# Mutating an antibody Fv against a HicB-like antitoxin

The target was the HicB-like antitoxin of toxin-antitoxin system domain-containing protein from the Parcubacteria group.

Target sequence: MVKNSKKTAAIKTQYGLFTAVFEPETDMGGYVVTAPKVQGAVSWGKNLAQAKKMIAECIEGAIEARIISEAVKEGNVRFTAGAKRIPSFA

Starting Fv, numbered sequentially along each chain: VH: QVQLPESGPRLVKPSETLSLTCSVSGESISNSDYSWTWIRQHPGKGLEWIGNIRSNGKTDYSPSLKTRLTISIDTSKNQFYLRLNSATAADTAVYYCARSRRFEGDGGPDIYIYAVWGQGTTVTVSS VL: DIVMTQSPLSLPVTPGEPASISCRSSQSLLDDDDLDRLDWYLQKPGQSPQLLIYLSDLRHSGVPDRFSGSGSGTYFTLKISRVEAEDVGVYYCMQSRSGPPTFGQGTKVEIK

Modelled complex:
Amino acid sequence: MVKNSKKTAAIKTQYGLFTAVFEPETDMGGYVVTAPKVQGAVSWGKNLAQAKKMIAECIEGAIEARIISEAVKEGNVRFTAGAKRIPSFA
Amino acid sequence: QVQLPESGPRLVKPSETLSLTCSVSGESISNSDYSWTWIRQHPGKGLEWIGNIRSNGKTDYSPSLKTRLTISIDTSKNQFYLRLNSATAADTAVYYCARSRRFEGDGGPDIYIYAVWGQGTTVTVSS
Amino acid sequence: DIVMTQSPLSLPVTPGEPASISCRSSQSLLDDDDLDRLDWYLQKPGQSPQLLIYLSDLRHSGVPDRFSGSGSGTYFTLKISRVEAEDVGVYYCMQSRSGPPTFGQGTKVEIK
């Protein structure tokens, strides 16, 4: 009897290091991959290597979308020069 | 703010056991996102990794110290401990505790990134 | 054990000028997840070590932009684009790729 084949790995992005969870996809093959700490980060790859690449790009896009959304909410305020406000992992 | 003060005797006689405590404040030692490490710094030398413990008690020891080394954890006291048997002058060092990030879940890979350190405690092994 | 070799071991600097420290490992630090398991720490005089750079090139939160890391495999570099007086201390690289984590011997940076 085959047990759970769920796998985790660390995913390096320009915004830091994130946990990703990989589960085999029964219909298409490959892996469904999620990043539990990043809302909405879900992707797929035909093998583990592609799934890692796909979720890294997905994580970066989700973070960048959040940064853009916050900047739009502040559009009525003068921007000051400063460092990026990007979450970091360590 | 997470703080990791080290404590224990500053002088240990040769052949006796070196025992240190790391008291974790500002967060729970049971948090599975982290693991807990002892590192030492010898006089005039660099840093040496000693060993690590997870909140579930799983340990990873430096091979050079493994036969003399016990690291343990008491989640109810929010503390983890270093015990090094048969001390010699070579064990004279500043001892640090440090926290490393783990990935979520018990089966995650061990990534040793030390963002939080204690202030260090000097232990001298001398007769 | 993986041996970590730093160069130079002593680095006198003039404030405002760049500085560079290298770290070489006896084995590749690239893991099966394509992570270079190499971190940089600074120990200022009288202080505990503090994390600067992790996984070769990721800057820890609060570390100034003048610090950058690069490299892969067996050769890594920490650069300070413009040294400031508060940057003095001993810099260490550390590997966590295999066996016990091991540190370089340290590079002492001081104002000349």

All structures and changes in binding described here were computed, and none was checked by experiment.

## 1. Heavy 103 and 107

This mutant combined F to Y at heavy position 103 with G to D at heavy position 107, both in CDR-H3. The phenylalanine had rested against target A10, L17 and F18, while the glycine had no lasting contact.

Together, the mutations increased predicted affinity, and the mutant became the parent. Heavy Y103 kept target L17 and F18 and added a backbone hydrogen bond to target T19, while heavy D107 found no steady partner. The pose shifted, bringing heavy E104 and G105 against target T8 through A10. Closer engagement of that strand probably helped, though neither mutation can be credited alone.

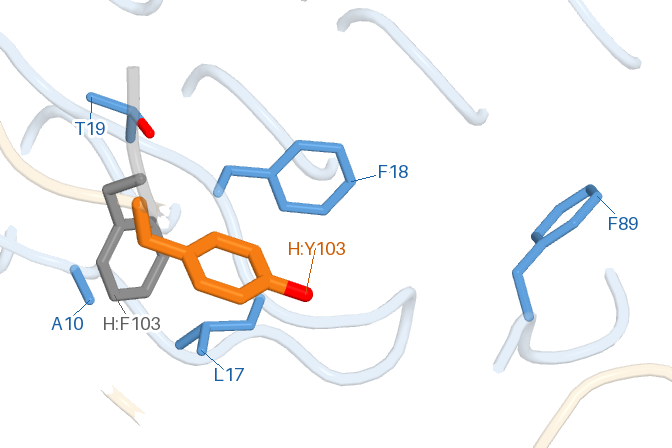
F to Y at heavy position 103, with the old side chain gray, the new one orange, and target A10, L17, F18, T19 and F89 blue. These views use one predicted model apiece and draw its polar contacts as dashes; only those that persist from model to model count as bonds in the text.

## 2. Heavy 33 and 103, light 60 and 100

The heavy mutations were D to N at position 33 and Y to L at 103; the light ones were H to F at 60 and P to L at 100. Heavy D33, in CDR-H1, had formed a salt bridge with target K37, and heavy Y103 had covered target L17 and F18. Neither light residue had a steady contact.

Predicted affinity sank far below the parent's. No reliable pose emerged, but removing both a charge pair and an aromatic ring was a plausible cause.

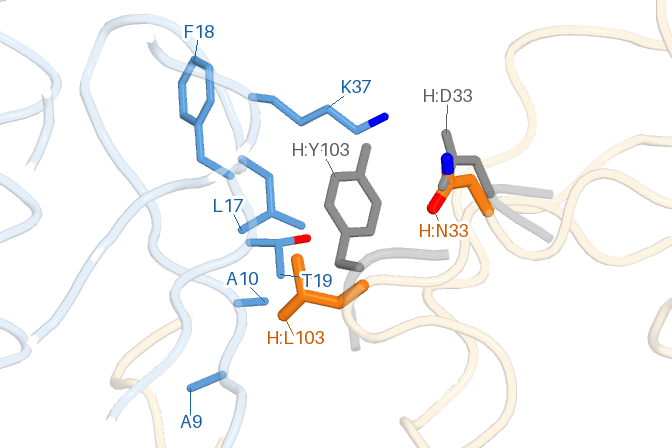
Heavy Y to L at 103 and D to N at 33, overlaid on the parent's pose near target L17, F18 and K37.

## 3. Heavy 104

The only mutation was E to P at heavy position 104. The glutamate had leaned on target A9 and hydrogen-bonded to the backbone of target A10.

The computed verdict was a loss. In a shifted pose, proline only grazed target T8 and T19, and heavy Y103 lost its backbone bond to target T19. Proline's side chain cannot hydrogen-bond, and here nothing appeared to compensate.

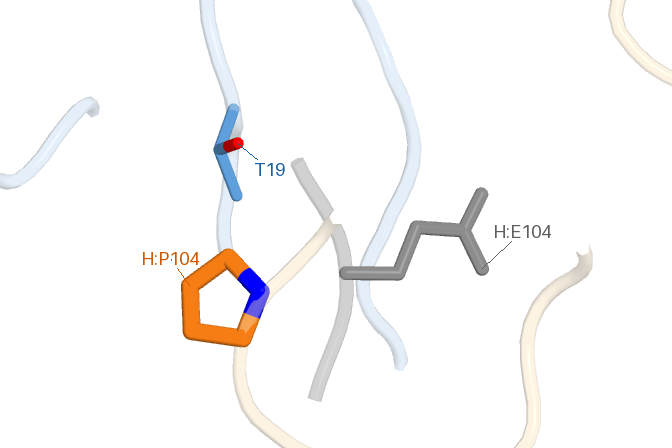
E to P at heavy position 104 near target T19, with the parent overlaid on the new pose.

## 4. Heavy 102, light 55

R to T at heavy position 102 came with L to Y at light position 55, in CDR-L2. The arginine had brushed target T19. The leucine had sat against target K12 and L17, with a backbone hydrogen bond to that lysine.

Swapped into the parent, the pair impaired modelled binding. Tyrosine retained the leucine's contacts, while threonine had no steady ones. Some contacts appeared elsewhere, but heavy I111 and light L35 came off target L17. The larger ring may have disturbed packing there, although the arginine's removal could also have mattered.

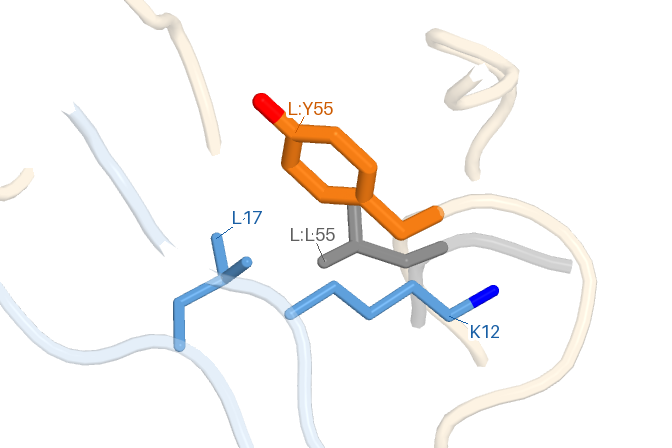
L to Y at light position 55, with target K12 and L17.

## 5. Light 35 and 54

The light chain took L to Y at position 35, in CDR-L1, and Y to Q at framework position 54. The leucine had packed against target K12 and L17; the original tyrosine had skimmed target G16 and L17.

The prediction flagged affinity as down. The pose moved, and light Y35 lay against target I11 and K12, hydrogen-bonding to the latter's backbone. Light Q54 made no steady contact, and heavy I111 lost its packing on target L17. The new bond probably could not repay the reduced cover over that hydrophobic side chain.

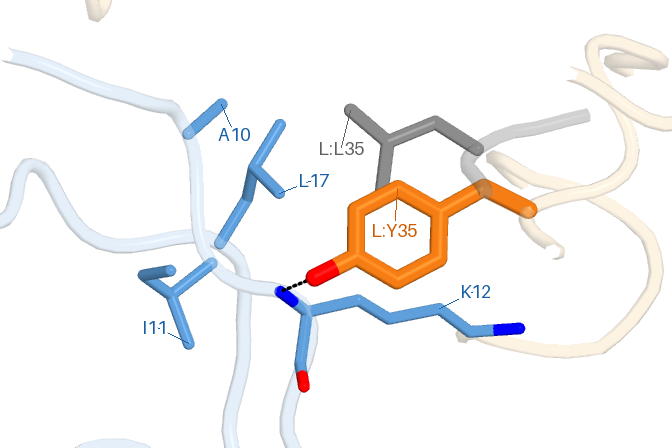
L to Y at light position 35, with target A10, I11, K12 and L17.

## 6. Light 59 and 61

In CDR-L2, R to N at light position 59 accompanied S to N at light position 61. The arginine had no stable partner, and the serine had just reached target A90.

These changes left predicted affinity about level, and the parent was retained. Light N59 stayed unengaged, and light N61 grazed target P87 and S88. Both positions seemed too peripheral for these substitutions to matter.

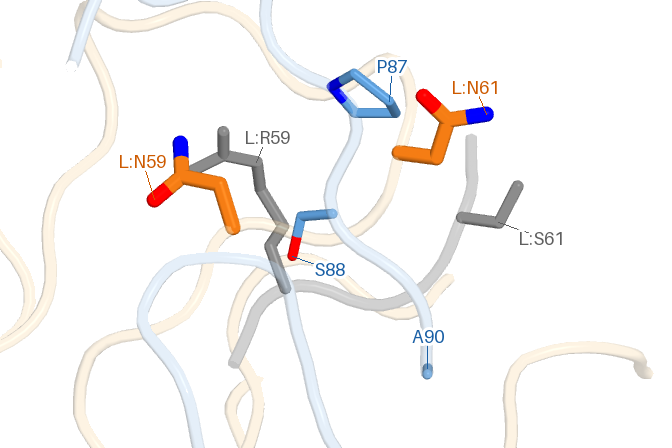
Light S to N at 61 and R to N at 59, with target P87, S88 and A90.

## 7. Light 33

This mutant carried D to S at light position 33, where the CDR-L1 aspartate had formed a salt bridge with target K52.

Its expected affinity fell below the parent's. Serine still hydrogen-bonded to the lysine, while heavy I111 lost its packing on target L17. A neutral hydroxyl was probably a poor substitute for a carboxylate facing a positive charge.

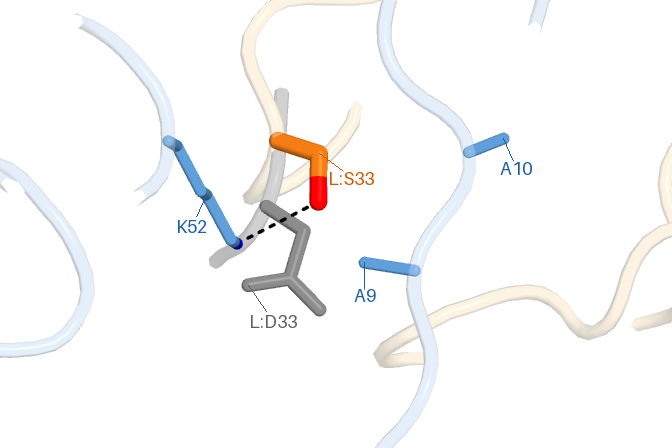
D to S at light position 33, with target A9, A10 and K52.

## 8. Heavy 33, light 54, 59 and 61

D to I at heavy position 33 joined three light mutations: Y to S at 54, R to N at 59 and S to R at 61. The aspartate had paired with target K37. Light Y54 had brushed target G16 and L17, light S61 had grazed target A90, and light R59 had no steady partner.

The computed verdict was a large loss, with no dependable pose. Losing the salt bridge and the ring beside target L17 seemed the likeliest causes, since light N59 had been tolerated in mutant 6.

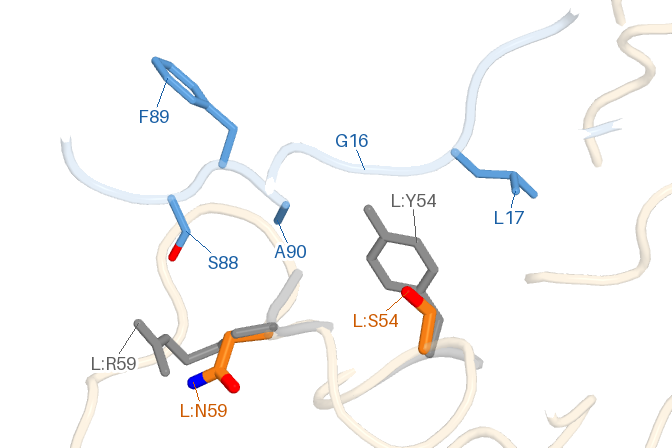
Light Y to S at 54 and R to N at 59, overlaid on the parent's pose near target G16, L17 and S88 through A90.

## 9. Light 35 and 58

The mutations were L to V at light position 35 and L to Y at light position 58. The first leucine had contacted target K12 and L17, the second target K12, Q14 and G16.

Placed in the parent, they sharply impaired predicted binding, and the complex could not be modelled confidently. Shortening one neighbor of target K12 while enlarging another may have spoiled the fit around its aliphatic stem.

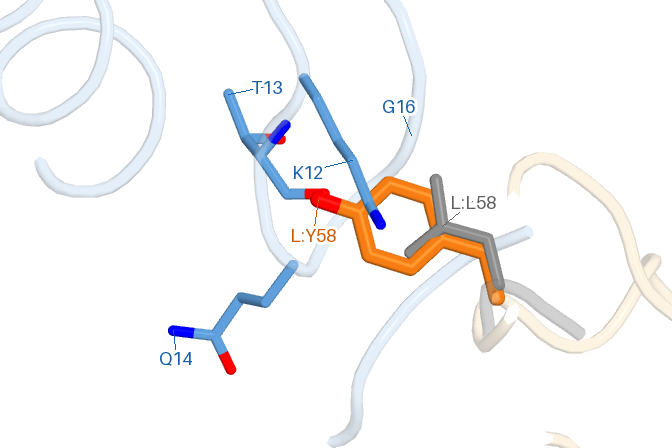
L to Y at light position 58, overlaid on the parent's pose near target K12, T13, Q14 and G16.

## 10. Light 57 and 59

D to L at light position 57 was paired with R to L at light position 59. The aspartate had made a salt bridge with target K12, whereas the arginine had no lasting contact.

Predicted affinity was flagged as far lower, and no convincing pose was found. Leucine cannot balance a lysine's charge, so the missing salt bridge was the main suspect.

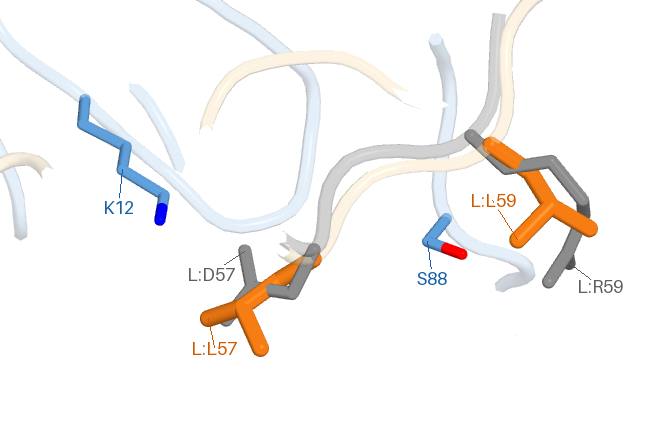
Light D to L at 57 and R to L at 59, overlaid on the parent's pose near target K12 and S88.

## 11. Light 55

The single mutation was L to I at light position 55. Leucine had touched target K12 and L17 and made a backbone hydrogen bond to the lysine.

The change increased predicted affinity, and this mutant became the parent. Isoleucine kept the same contacts. Light L35 gained target A10, while heavy I111 lost packing on target L17 and light L58 on target Q14. That exchange did not clearly explain the gain; branching nearer the backbone may simply have fitted better.

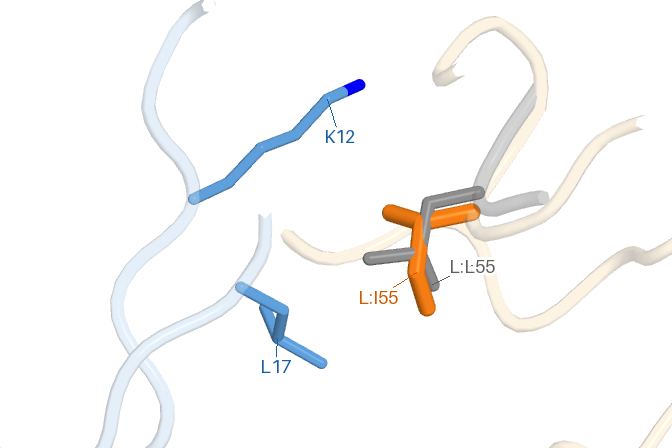
L to I at light position 55, with target K12 and L17.

## 12. Heavy 104

E to P at heavy position 104 returned in the new parent, where glutamate still lay against target A9 and bonded to the backbone of target A10.

The mutant's modelled affinity dropped below the parent's. Proline made only glancing contact with target T8, probably too little to replace the glutamate's interactions.

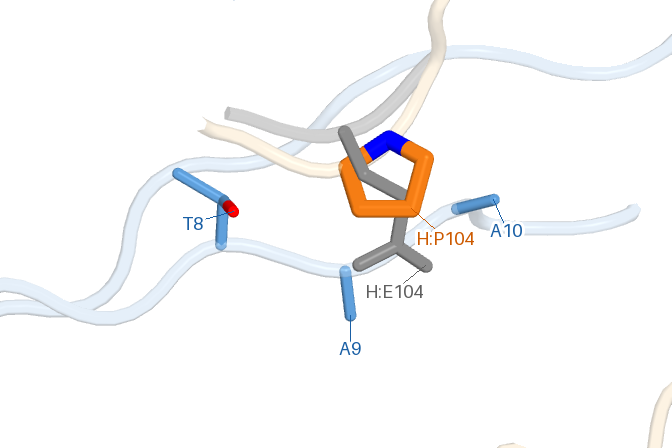
E to P at heavy position 104, with target T8, A9 and A10.

## 13. Heavy 101, 104, 105 and 111

Four heavy mutations came together in CDR-H3: R to N at position 101, E to P at 104, G to S at 105 and I to V at 111. The arginine had no steady contact, and the glutamate had held target A9 and A10. The glycine had a backbone hydrogen bond to target T8, and the isoleucine had grazed target A10.

The computed verdict was a gain, and all four were carried forward. Heavy P104 packed against target T8, which heavy S105 only brushed. Heavy V111 skimmed target A10 and L17, and heavy N101 remained unengaged.

Heavy Y103 lost its bond to target T19, but the unmutated heavy D106 now rested on target K7 and hydrogen-bonded to the backbone of target T8. Since proline alone had hurt twice, its companions probably let the loop settle differently, with the aspartate supplying replacement bonds.

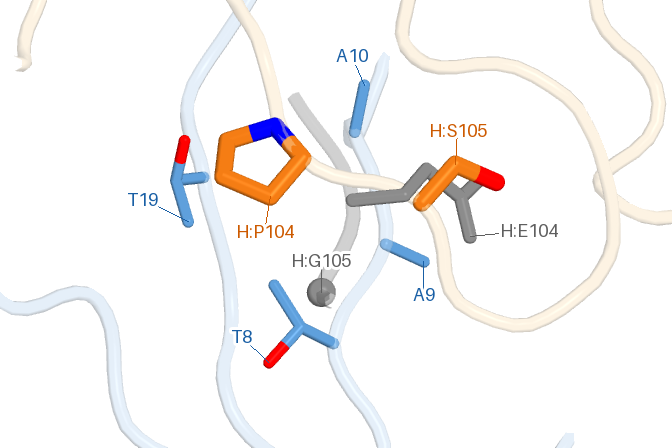
Heavy E to P at 104 and G to S at 105, with target T8, A9, A10 and T19.

## 14. Heavy 105, light 55, 57 and 58

S to T at heavy position 105 joined light I to Y at 55, D to S at 57 and L to P at 58. The serine had brushed target T8. All three light residues had engaged target K12, the aspartate through a salt bridge. The isoleucine and leucine had also covered target L17, and the leucine target G16.

Introduced into the parent, the set severely weakened predicted binding and left no trustworthy pose. It probably dismantled the site around target K12 by changing charge, bulk and backbone freedom at once.

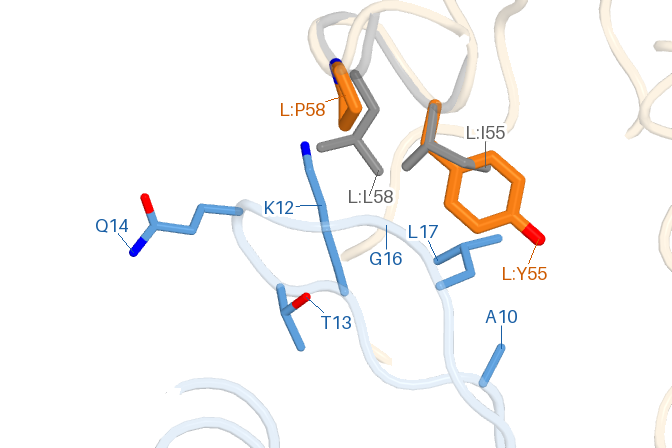
Light L to P at 58 and I to Y at 55, overlaid on the parent's pose near target K12, G16 and L17.

## 15. Heavy 54, light 55

R to Q at heavy position 54, in CDR-H2, came with the reversion I to L at light position 55. The arginine had no stable contact; the isoleucine had held target K12 and L17.

The affinity prediction pointed down. Glutamine stayed unengaged, and leucine kept the backbone bond and target L17 but no longer packed against target K12. Heavy I113 and light Y54 came off target L17, and heavy Y103 off target A10. Given mutant 11, the reversion was the likelier cause.

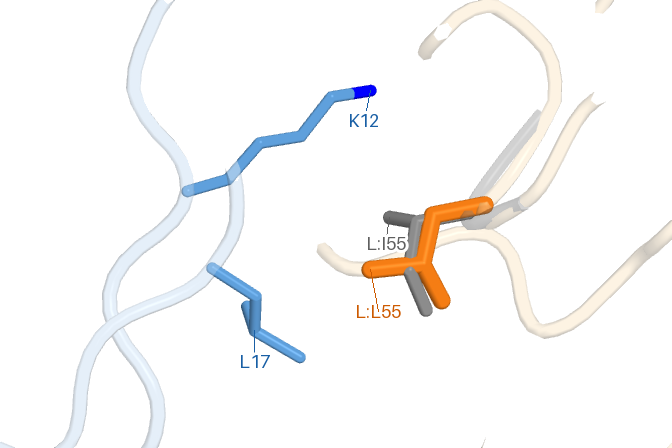
I to L at light position 55, with target K12 and L17.

## 16. Heavy 33, 103 and 104, light 54

The heavy mutations were D to E at position 33, Y to V at 103 and P to R at 104, alongside Y to A at light position 54. In that order, the old residues had contacted target K37; A10, L17 and F18; T8; and L17.

The combination greatly decreased predicted affinity. Heavy E33 preserved the salt bridge, but heavy V103 reached target A10, L17 and T19 without F18, and heavy R104 made only faint contacts. Light A54 had no steady partner. Heavy I113 and light L58 also left target L17, although heavy V111 gained it. Replacing two rings with small side chains probably left this hydrophobic patch poorly covered.

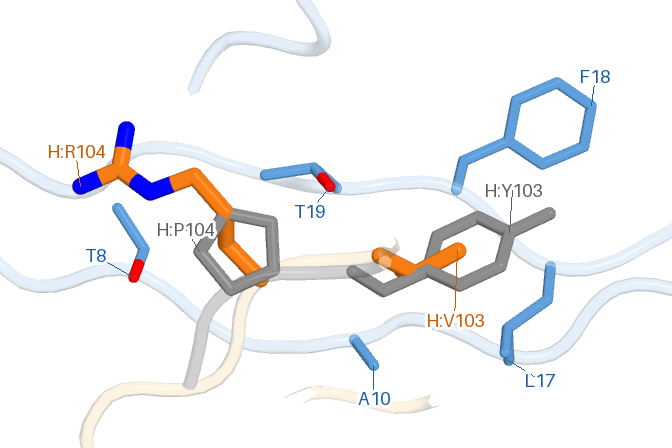
Heavy Y to V at 103 and P to R at 104, with target T8, A10, L17, F18 and T19.

## What the predictions favored

Mutant 13 was the best design, predicted to bind far better than the start, with a moderately confident interface. It carried heavy N101, Y103, P104, S105, D107 and V111, plus light I55.

Final sequence: VH: QVQLPESGPRLVKPSETLSLTCSVSGESISNSDYSWTWIRQHPGKGLEWIGNIRSNGKTDYSPSLKTRLTISIDTSKNQFYLRLNSATAADTAVYYCARSNRYPSDDGPDVYIYAVWGQGTTVTVSS VL: DIVMTQSPLSLPVTPGEPASISCRSSQSLLDDDDLDRLDWYLQKPGQSPQLLIYISDLRHSGVPDRFSGSGSGTYFTLKISRVEAEDVGVYYCMQSRSGPPTFGQGTKVEIK

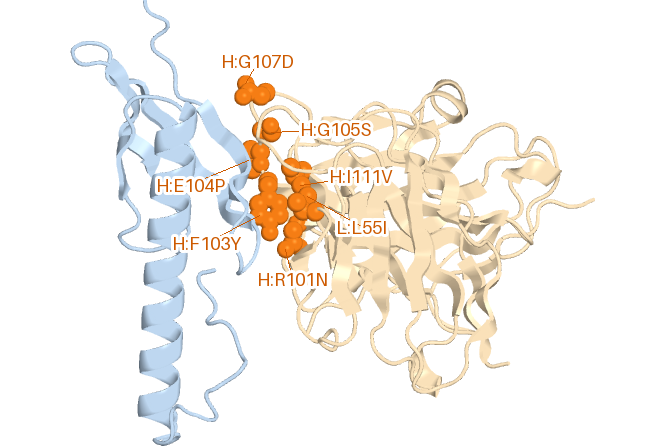
The final complex, with the target pale blue, the binder pale orange and side chains differing from the start as orange spheres.

The predictions favored acidic side chains opposite the target's lysines: light D33 at target K52, light D57 at target K12, heavy D33 at target K37 and, in the final model, heavy D107 at target K7. Only light D33 was tested alone.

They also favored close hydrophobic cover over target L17 and its neighbors, using aromatic rings at heavy 103 and light 54 and aliphatic side chains at heavy 113 and light 35, 55 and 58. At light 55, isoleucine was preferred to leucine. Along target T8 through A10, they favored hydrogen bonds from CDR-H3 to the strand's backbone, supplied first by heavy E104 and later by heavy D106.

The changes to avoid, mostly inferred from combined mutations, were neutralizing the salt bridges, shrinking the rings and resizing the aliphatic residues around target K12. Proline at heavy 104 was favored only together with the other loop changes.